# Designing a nanobody against a ParE-like toxin

The target is a ParE-like toxin of a type II toxin-antitoxin system from Caenispirillum bisanense.

Target sequence: MTHLVALPRFQKAAKKMRPAEKAALHDAIRAVVADPAVGDMKVGDLAGTRVHKYRYQATQMLLAYSVSDDGGTITLQAIGTHENFYRDLKRD

Starting nanobody, numbered sequentially rather than by an antibody scheme: QVQLQESGGGLVQPGGSLRLSCAASGTIADILVLGWYRQAPGKERELVASIRDNGRANYAESVEGRFTISRDNVKNTLYLQMNSLKPEDTAMYYCRDVITDSWGQGTQVTVSS

Computed backbone of the complex, before any changes:
Amino acid sequence: MTHLVALPRFQKAAKKMRPAEKAALHDAIRAVVADPAVGDMKVGDLAGTRVHKYRYQATQMLLAYSVSDDGGTITLQAIGTHENFYRDLKRD
Amino acid sequence: QVQLQESGGGLVQPGGSLRLSCAASGTIADILVLGWYRQAPGKERELVASIRDNGRANYAESVEGRFTISRDNVKNTLYLQMNSLKPEDTAMYYCRDVITDSWGQGTQVTVSS
């Protein structure tokens, strides 16, 4: 059904995570797969990108992803915690 | 750090079968997306099949109906059952944790008469 693809920026961030942090990320990804519209659709330079916010301990985490036109593929783009996340995402 | 190791490759005649295995240093049940990829000489690495933690699988069109990906959480192993093998299936086969981009060393499959 839903195919998951991950971009290098996302993969680099995920690879650095400790086990508990990665478990929270996996739960966030499961939420996106269950409802691809859960993330806020961005506008302007980031049109087509959705961002799902989730918590890990006291930190709010940002998961950027996109959904293909047919809804069959979710592309995991980036993970981050602050404003530089959106700036870095635009530079892709 | 998850380490992945493939096994089960070899030389087989066209029409034959092989089963590839991928062992993980950690628990594969905790890996969200596992996949098999292959690379023939002079070509780019391509997806063969992937499987999610819930058991749902995706296949490349070129192998659908012939290959079956599975994960066995009791044996802690990812498998690729390859049936009706063709010479174009000749490649180095790798398993991968898709989320972290972690790869095994690969196992060679050669289909030749």

All structures and binding changes here are computed, with designs compared by a predicted score rather than by experiment.

## The binding loops and the toxin's helices

What happens when the nanobody receives L32W in CDR1 and N58H in CDR2? The mutant ranks far worse than the starting design, our baseline. Leu32 lies against the toxin's His26, Ile29 and Arg30, and Asn58 hydrogen-bonds to its His3, but the mutant has no reliable bound position. Tryptophan may be too bulky, though either mutation could be responsible.

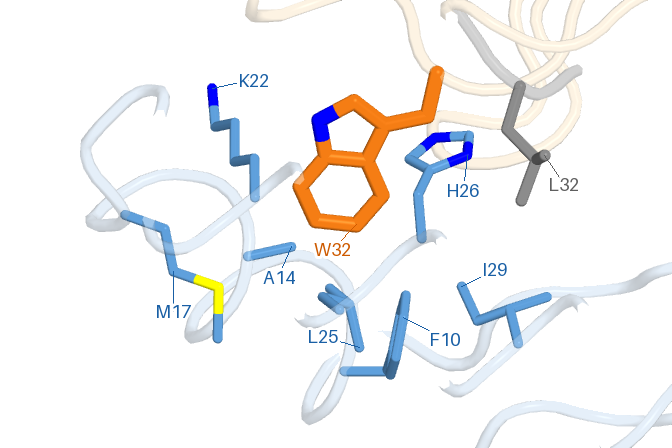
L32W near the toxin's His26 and Ile29, with the old side chain gray, the new one orange and target residues blue. Throughout, dashed lines are the polar contacts of just the one model drawn; some don't hold up in repeat predictions, and the text doesn't count them.

How does R56M in CDR2 fare alongside T100Q in CDR3? The pair is inferior by the score. Met56 rests on the toxin's Met1 just as arginine does, while position 100 trades contact with the toxin's Lys15 for Lys22. The longer glutamine may sit less well there, but the two effects cannot be separated.

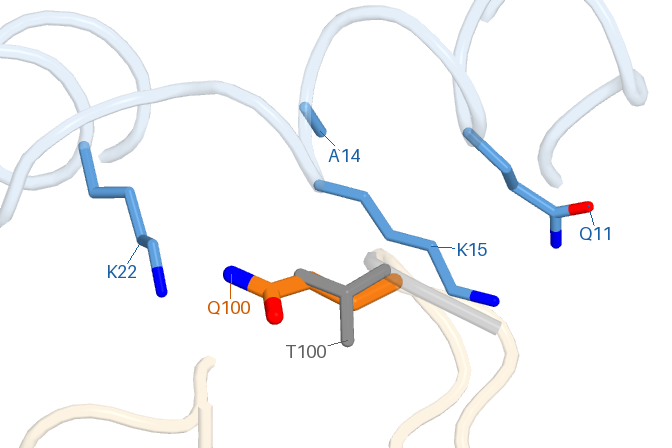
T100Q with the toxin's Gln11, Ala14, Lys15 and Lys22.

Suppose CDR2 takes R52K and CDR3 takes D101T? Predicted affinity falls sharply. In the baseline, Arg52 only grazes the toxin's Thr2, Leu4 and Val33, and Asp101 leans on its Gln11. The mutant cannot be placed with confidence, and these modest contacts do not explain why.

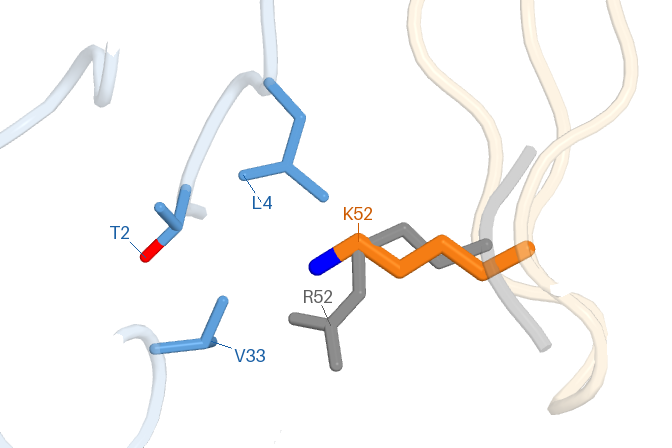
R52K beside the toxin's Thr2, Leu4 and Val33.

What does I99Q do on its own in CDR3? It is predicted to destabilize the complex greatly. Ile99 presses against the toxin's Phe10, and with glutamine no convincing binding mode emerges. A polar amide is probably a poor substitute for a branched hydrocarbon against this aromatic ring.

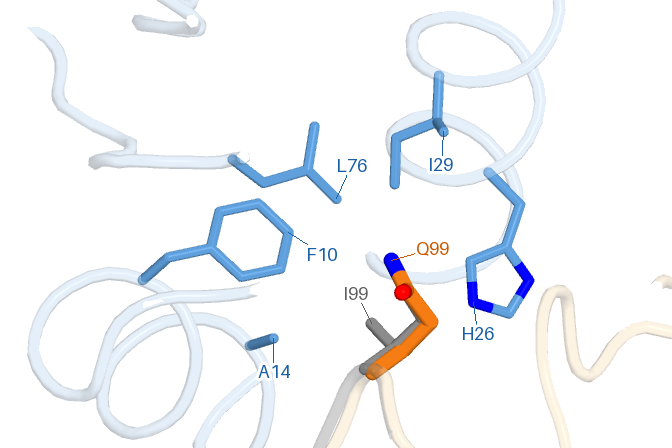
I99Q overlaid on the baseline's pose, near the toxin's Phe10, Ile29 and Leu76.

And if L32W is combined with T100Q? This mutant also ranks far worse. Leu32 and Thr100 normally touch separate toxin helices, and without them the nanobody's placement is uncertain. Both tryptophan mutants share this behavior, which raises suspicion of crowding at position 32 without isolating it.

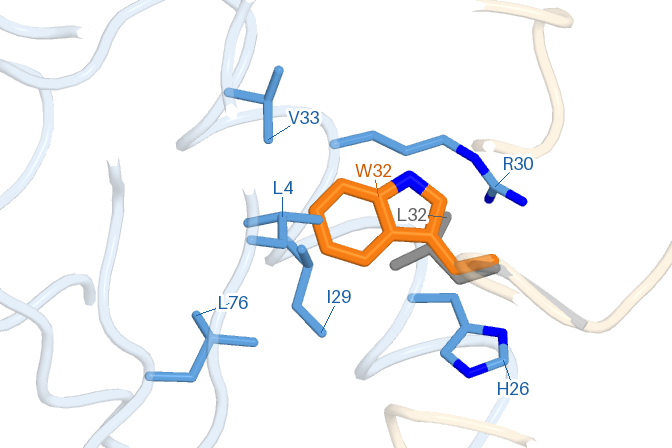
L32W overlaid on the baseline's pose, near the toxin's His26, Ile29 and Arg30.

Can CDR3 accommodate I99Y with T100P? The combination is expected to hurt badly. The original residues meet the toxin's Phe10 and Lys15, whereas the mutant finds no dependable arrangement. Tyrosine adds bulk and proline restricts the backbone, so either might distort the loop's fit.

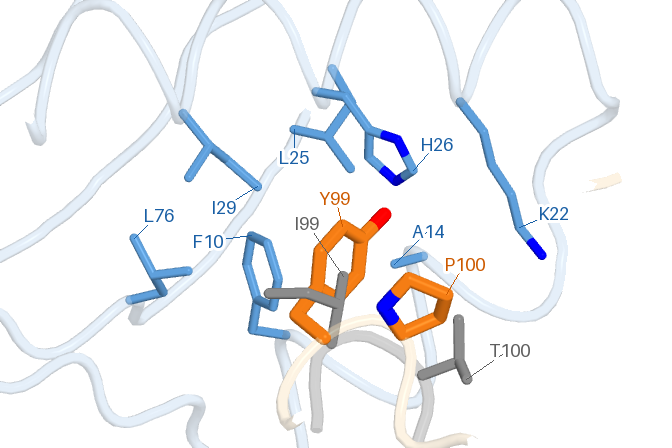
I99Y and T100P near the toxin's Phe10, Ala14 and Leu25.

## The toxin's N-terminus and the Gln11 region

What follows from N58M alone in CDR2? The score is essentially unchanged, and the baseline stays. Methionine keeps asparagine's packing against the toxin's His3 but gives up the hydrogen bond. That bond seems dispensable, or else the nonpolar contact makes up for it.

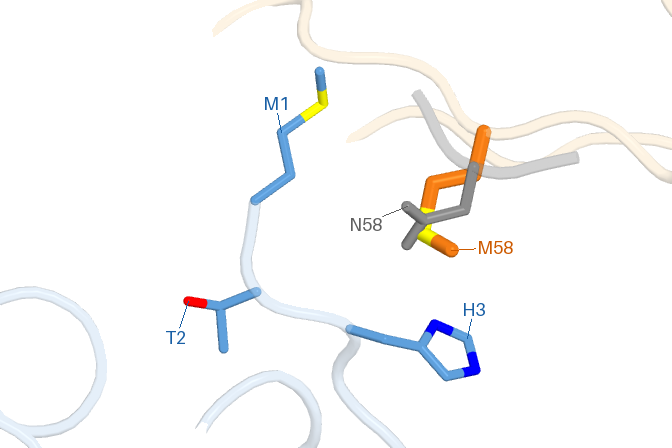
N58M beside the toxin's Met1, Thr2 and His3.

How about D101Y in CDR3? Predicted affinity drops steeply. Aspartate sits against the toxin's Gln11, while the tyrosine mutant has no trustworthy docked structure. A large ring may simply not fit in this position.

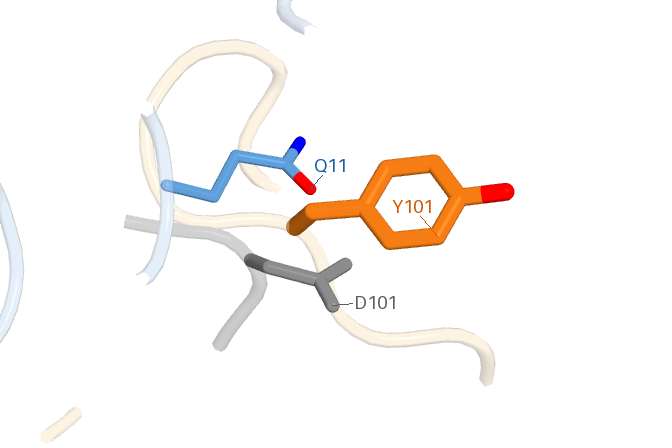
D101Y beside the toxin's Gln11.

Where does R56N in CDR2 leave the design? It ranks better and becomes the baseline. Asparagine still contacts the toxin's Met1, with a shorter, uncharged side chain. Elsewhere, the nanobody's Asn58 loses its hydrogen bond to His3, and its Arg52 comes near the toxin's like-charged Arg30. Neither shift looks favorable, so the contacts leave the gain unexplained.

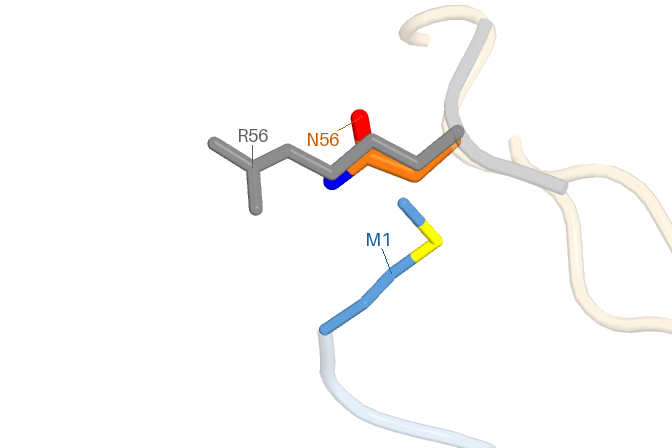
R56N beside the toxin's Met1.

What does D101Y do in this new background? Again it ranks far worse. Replacing the aspartate that touches the toxin's Gln11 once more leaves the complex poorly defined, so the apparent intolerance of tyrosine holds with either residue at position 56.

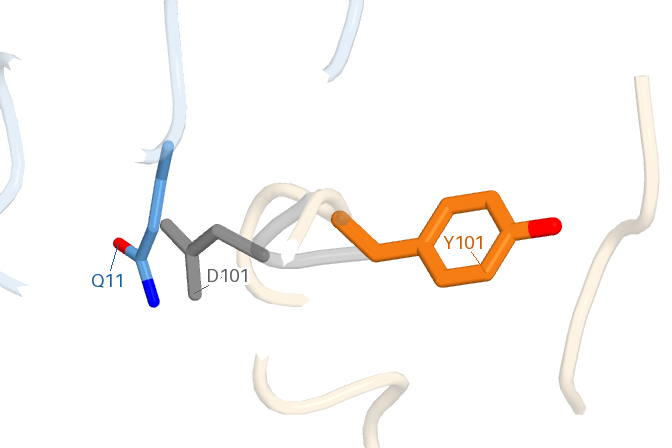
D101Y with the toxin's Gln11.

What comes of A57M in CDR2? It is expected to hurt. Alanine just brushes the toxin's Met1, and methionine makes no consistent target contact, although the nanobody's Asn58 recovers its hydrogen bond to His3. The added hydrophobic length apparently finds nothing useful to rest on.

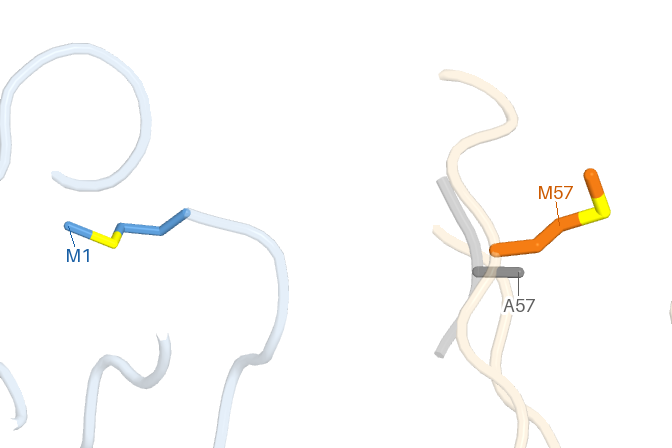
A57M near the toxin's Met1.

## The helical face and its edges

How does the complex respond to L32M with D101E? The mutant is far inferior by the score. Its binding position is unresolved, whereas the baseline holds Leu32 against the toxin's His26, Ile29 and Arg30, and Asp101 against Gln11. Both mutations preserve general chemistry, suggesting that shape or length matters at one site at least.

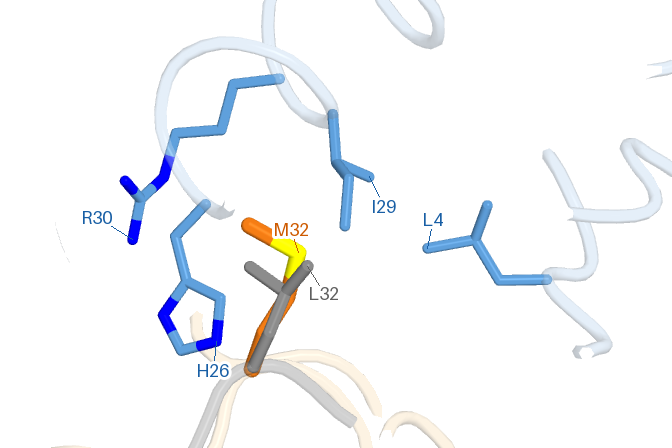
L32M among the toxin's Leu4, His26, Ile29 and Arg30.

What if D30E in CDR1 accompanies A57I in CDR2? Together they are predicted to destabilize the complex severely. Asp30 and Ala57 make only glancing contact with the toxin's His26 and Met1 in this baseline, yet the mutant lacks a credible pose. Lost contacts hardly explain that, and the larger side chains might instead disturb the loops.

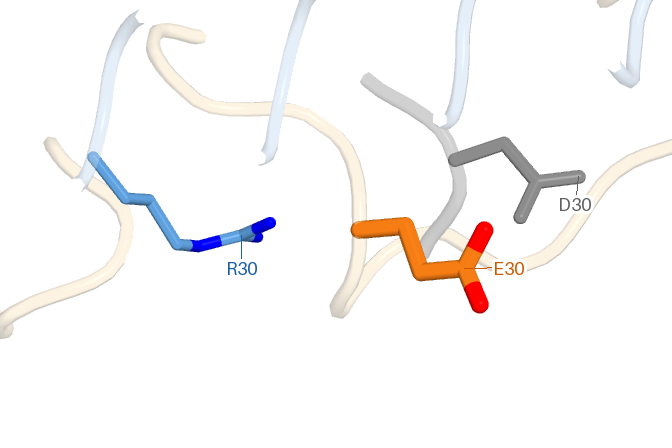
D30E near the toxin's Arg30.

What about two asparagines in CDR3, D101N and S102N? Predicted affinity rises, and both mutations enter the baseline. Asn101 stays against the toxin's Gln11, and Asn102 hydrogen-bonds to its Lys15, which serine scarcely reaches. The nanobody's Thr100 loses contact with the toxin's Ala14. An amide oxygen accepting a bond from lysine is a plausible benefit, though neither mutation is tested alone.

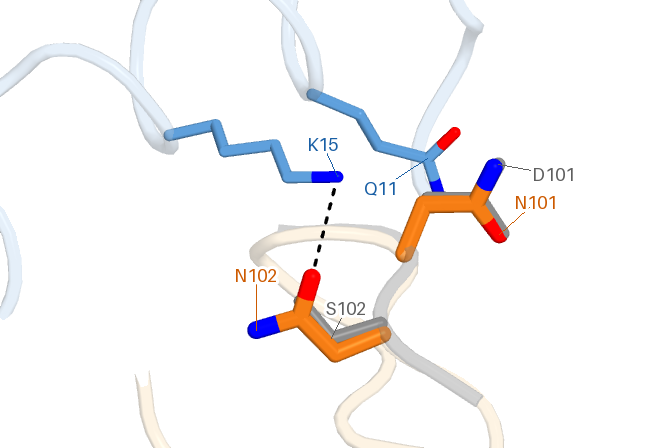
D101N and S102N with the toxin's Gln11 and Lys15.

Now take T100A with N101D: how do they compare? They rank far worse. Thr100 and Asn101 contact the toxin's Lys15 and Gln11, but the mutant cannot be docked reliably. Aspartate is tolerated at 101 in earlier baselines, so trimming the threonine may be costly, although the restored charge could also matter.

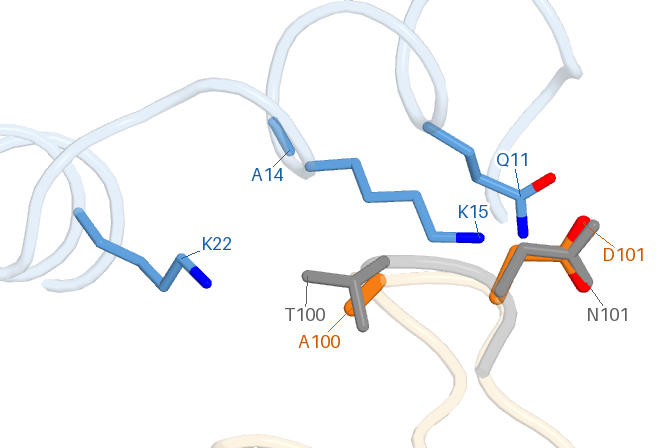
T100A and N101D near the toxin's Gln11, Ala14, Lys15 and Lys22.

What is the effect of N58P in CDR2 with N101G in CDR3? This mutant is superior by the score, so both mutations carry forward. Asn58, which by now hydrogen-bonds to the backbone of the toxin's Thr2 and touches His3, gives way to a proline resting on both Met1 and His3. Gly101 has only faint contact with the toxin's Gln11, but the nanobody's Arg96 gains a hydrogen bond to it, and Arg52 settles against the toxin's Leu4. Proline may supply a compact packing surface while glycine makes room, though their shares are unknown.

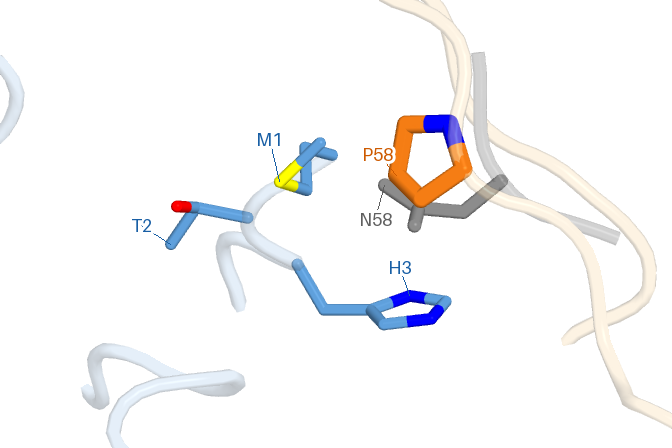
N58P beside the toxin's Met1, Thr2 and His3.

## The hydrophobic patch around Ile29

How do L32I in CDR1 and R52W in CDR2 perform together? Predicted affinity falls a long way. Ile32 keeps the toxin's His26 and Arg30 but loses Ile29. Trp52 removes the like-charge pairing with Arg30 and covers the toxin's Leu4, Ile29 and Val33, while the nanobody's own Val33 loses contact with Leu4. The new ring may displace existing packing rather than add to it.

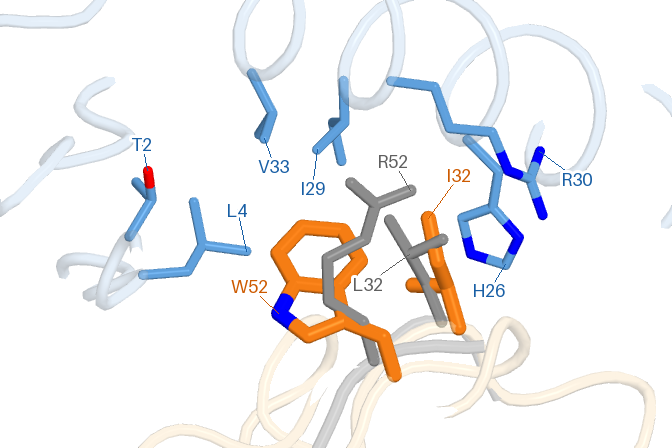
R52W and L32I among the toxin's Leu4, His26, Ile29, Arg30 and Val33.

What does L32G do by itself? It is expected to hurt greatly. Glycine removes the side chain spanning the toxin's His26, Ile29 and Arg30, and no well-defined complex remains. This single mutation is the clearest evidence that Leu32 acts as an anchor.

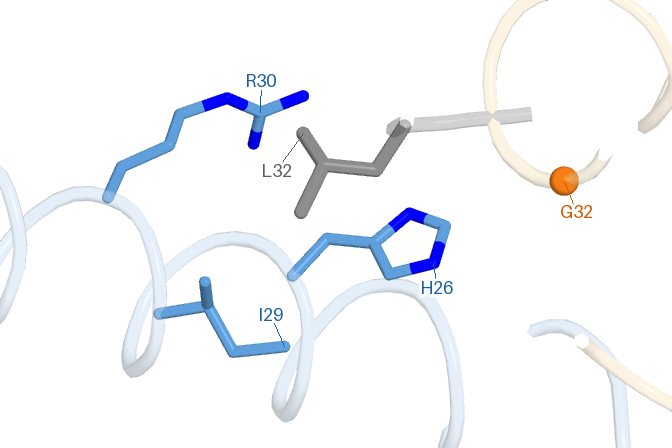
L32G overlaid on the baseline's pose, beside the toxin's His26, Ile29 and Arg30.

And Y59G in CDR2 with I99G in CDR3? The mutant ranks far worse, with its placement in doubt. Tyr59 only skims the toxin's His3, whereas Ile99 lies against Phe10. Losing the isoleucine is a likely cause, consistent with I99Q, but removing tyrosine could also unsettle the nanobody itself.

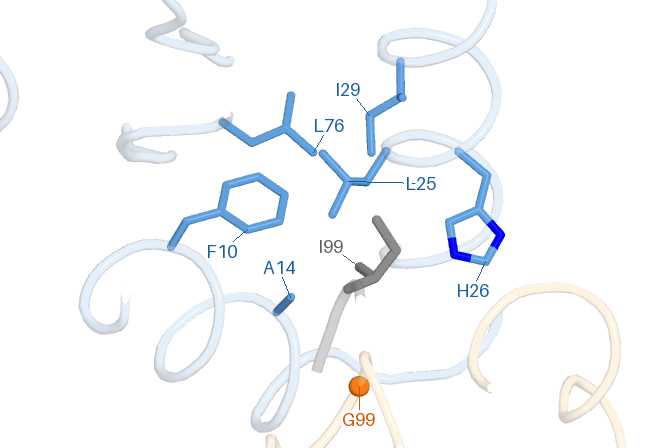
I99G overlaid on the baseline's pose, near the toxin's Phe10, Leu25 and Ile29.

## What this target wants

The best design carries R56N, N58P, D101G and S102N. It ranks far better than the start, and its interface is confidently predicted.

Its sequence is: QVQLQESGGGLVQPGGSLRLSCAASGTIADILVLGWYRQAPGKERELVASIRDNGNAPYAESVEGRFTISRDNVKNTLYLQMNSLKPEDTAMYYCRDVITGNWGQGTQVTVSS

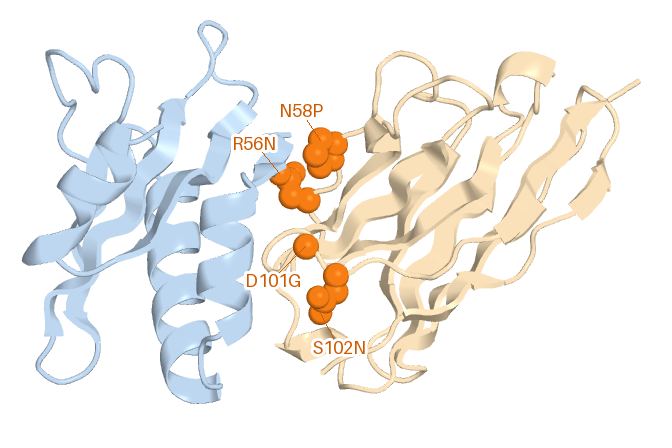
The final complex, with the target pale blue, the binder pale orange and side chains that differ from the start as orange spheres.

The predictions favor two medium-sized hydrophobic anchors on the nanobody: Leu32 against the toxin's His26, Ile29 and Arg30, and Ile99 against Phe10. Every mutant altering either ranks far worse. Around them, the nanobody's Val33 and Arg52 cover Leu4, Asp53 forms a salt bridge with Arg30, and Thr100 rests on Lys15.

At the edges, the predictions favor compact residues and hydrogen-bonding partners. The nanobody's Asn56 and Pro58 suit the toxin's N-terminus. Arg96 and the backbone of Val98 bond to the toxin's Gln11, with glycine at 101, and Asn102 bonds to Lys15. Several of these choices arrive in pairs, so their individual value is uncertain.

The clearest things to avoid, by these predictions, are stripping the side chain from position 32, putting polar glutamine at 99, and adding bulk such as methionine at 57 or tyrosine at 101.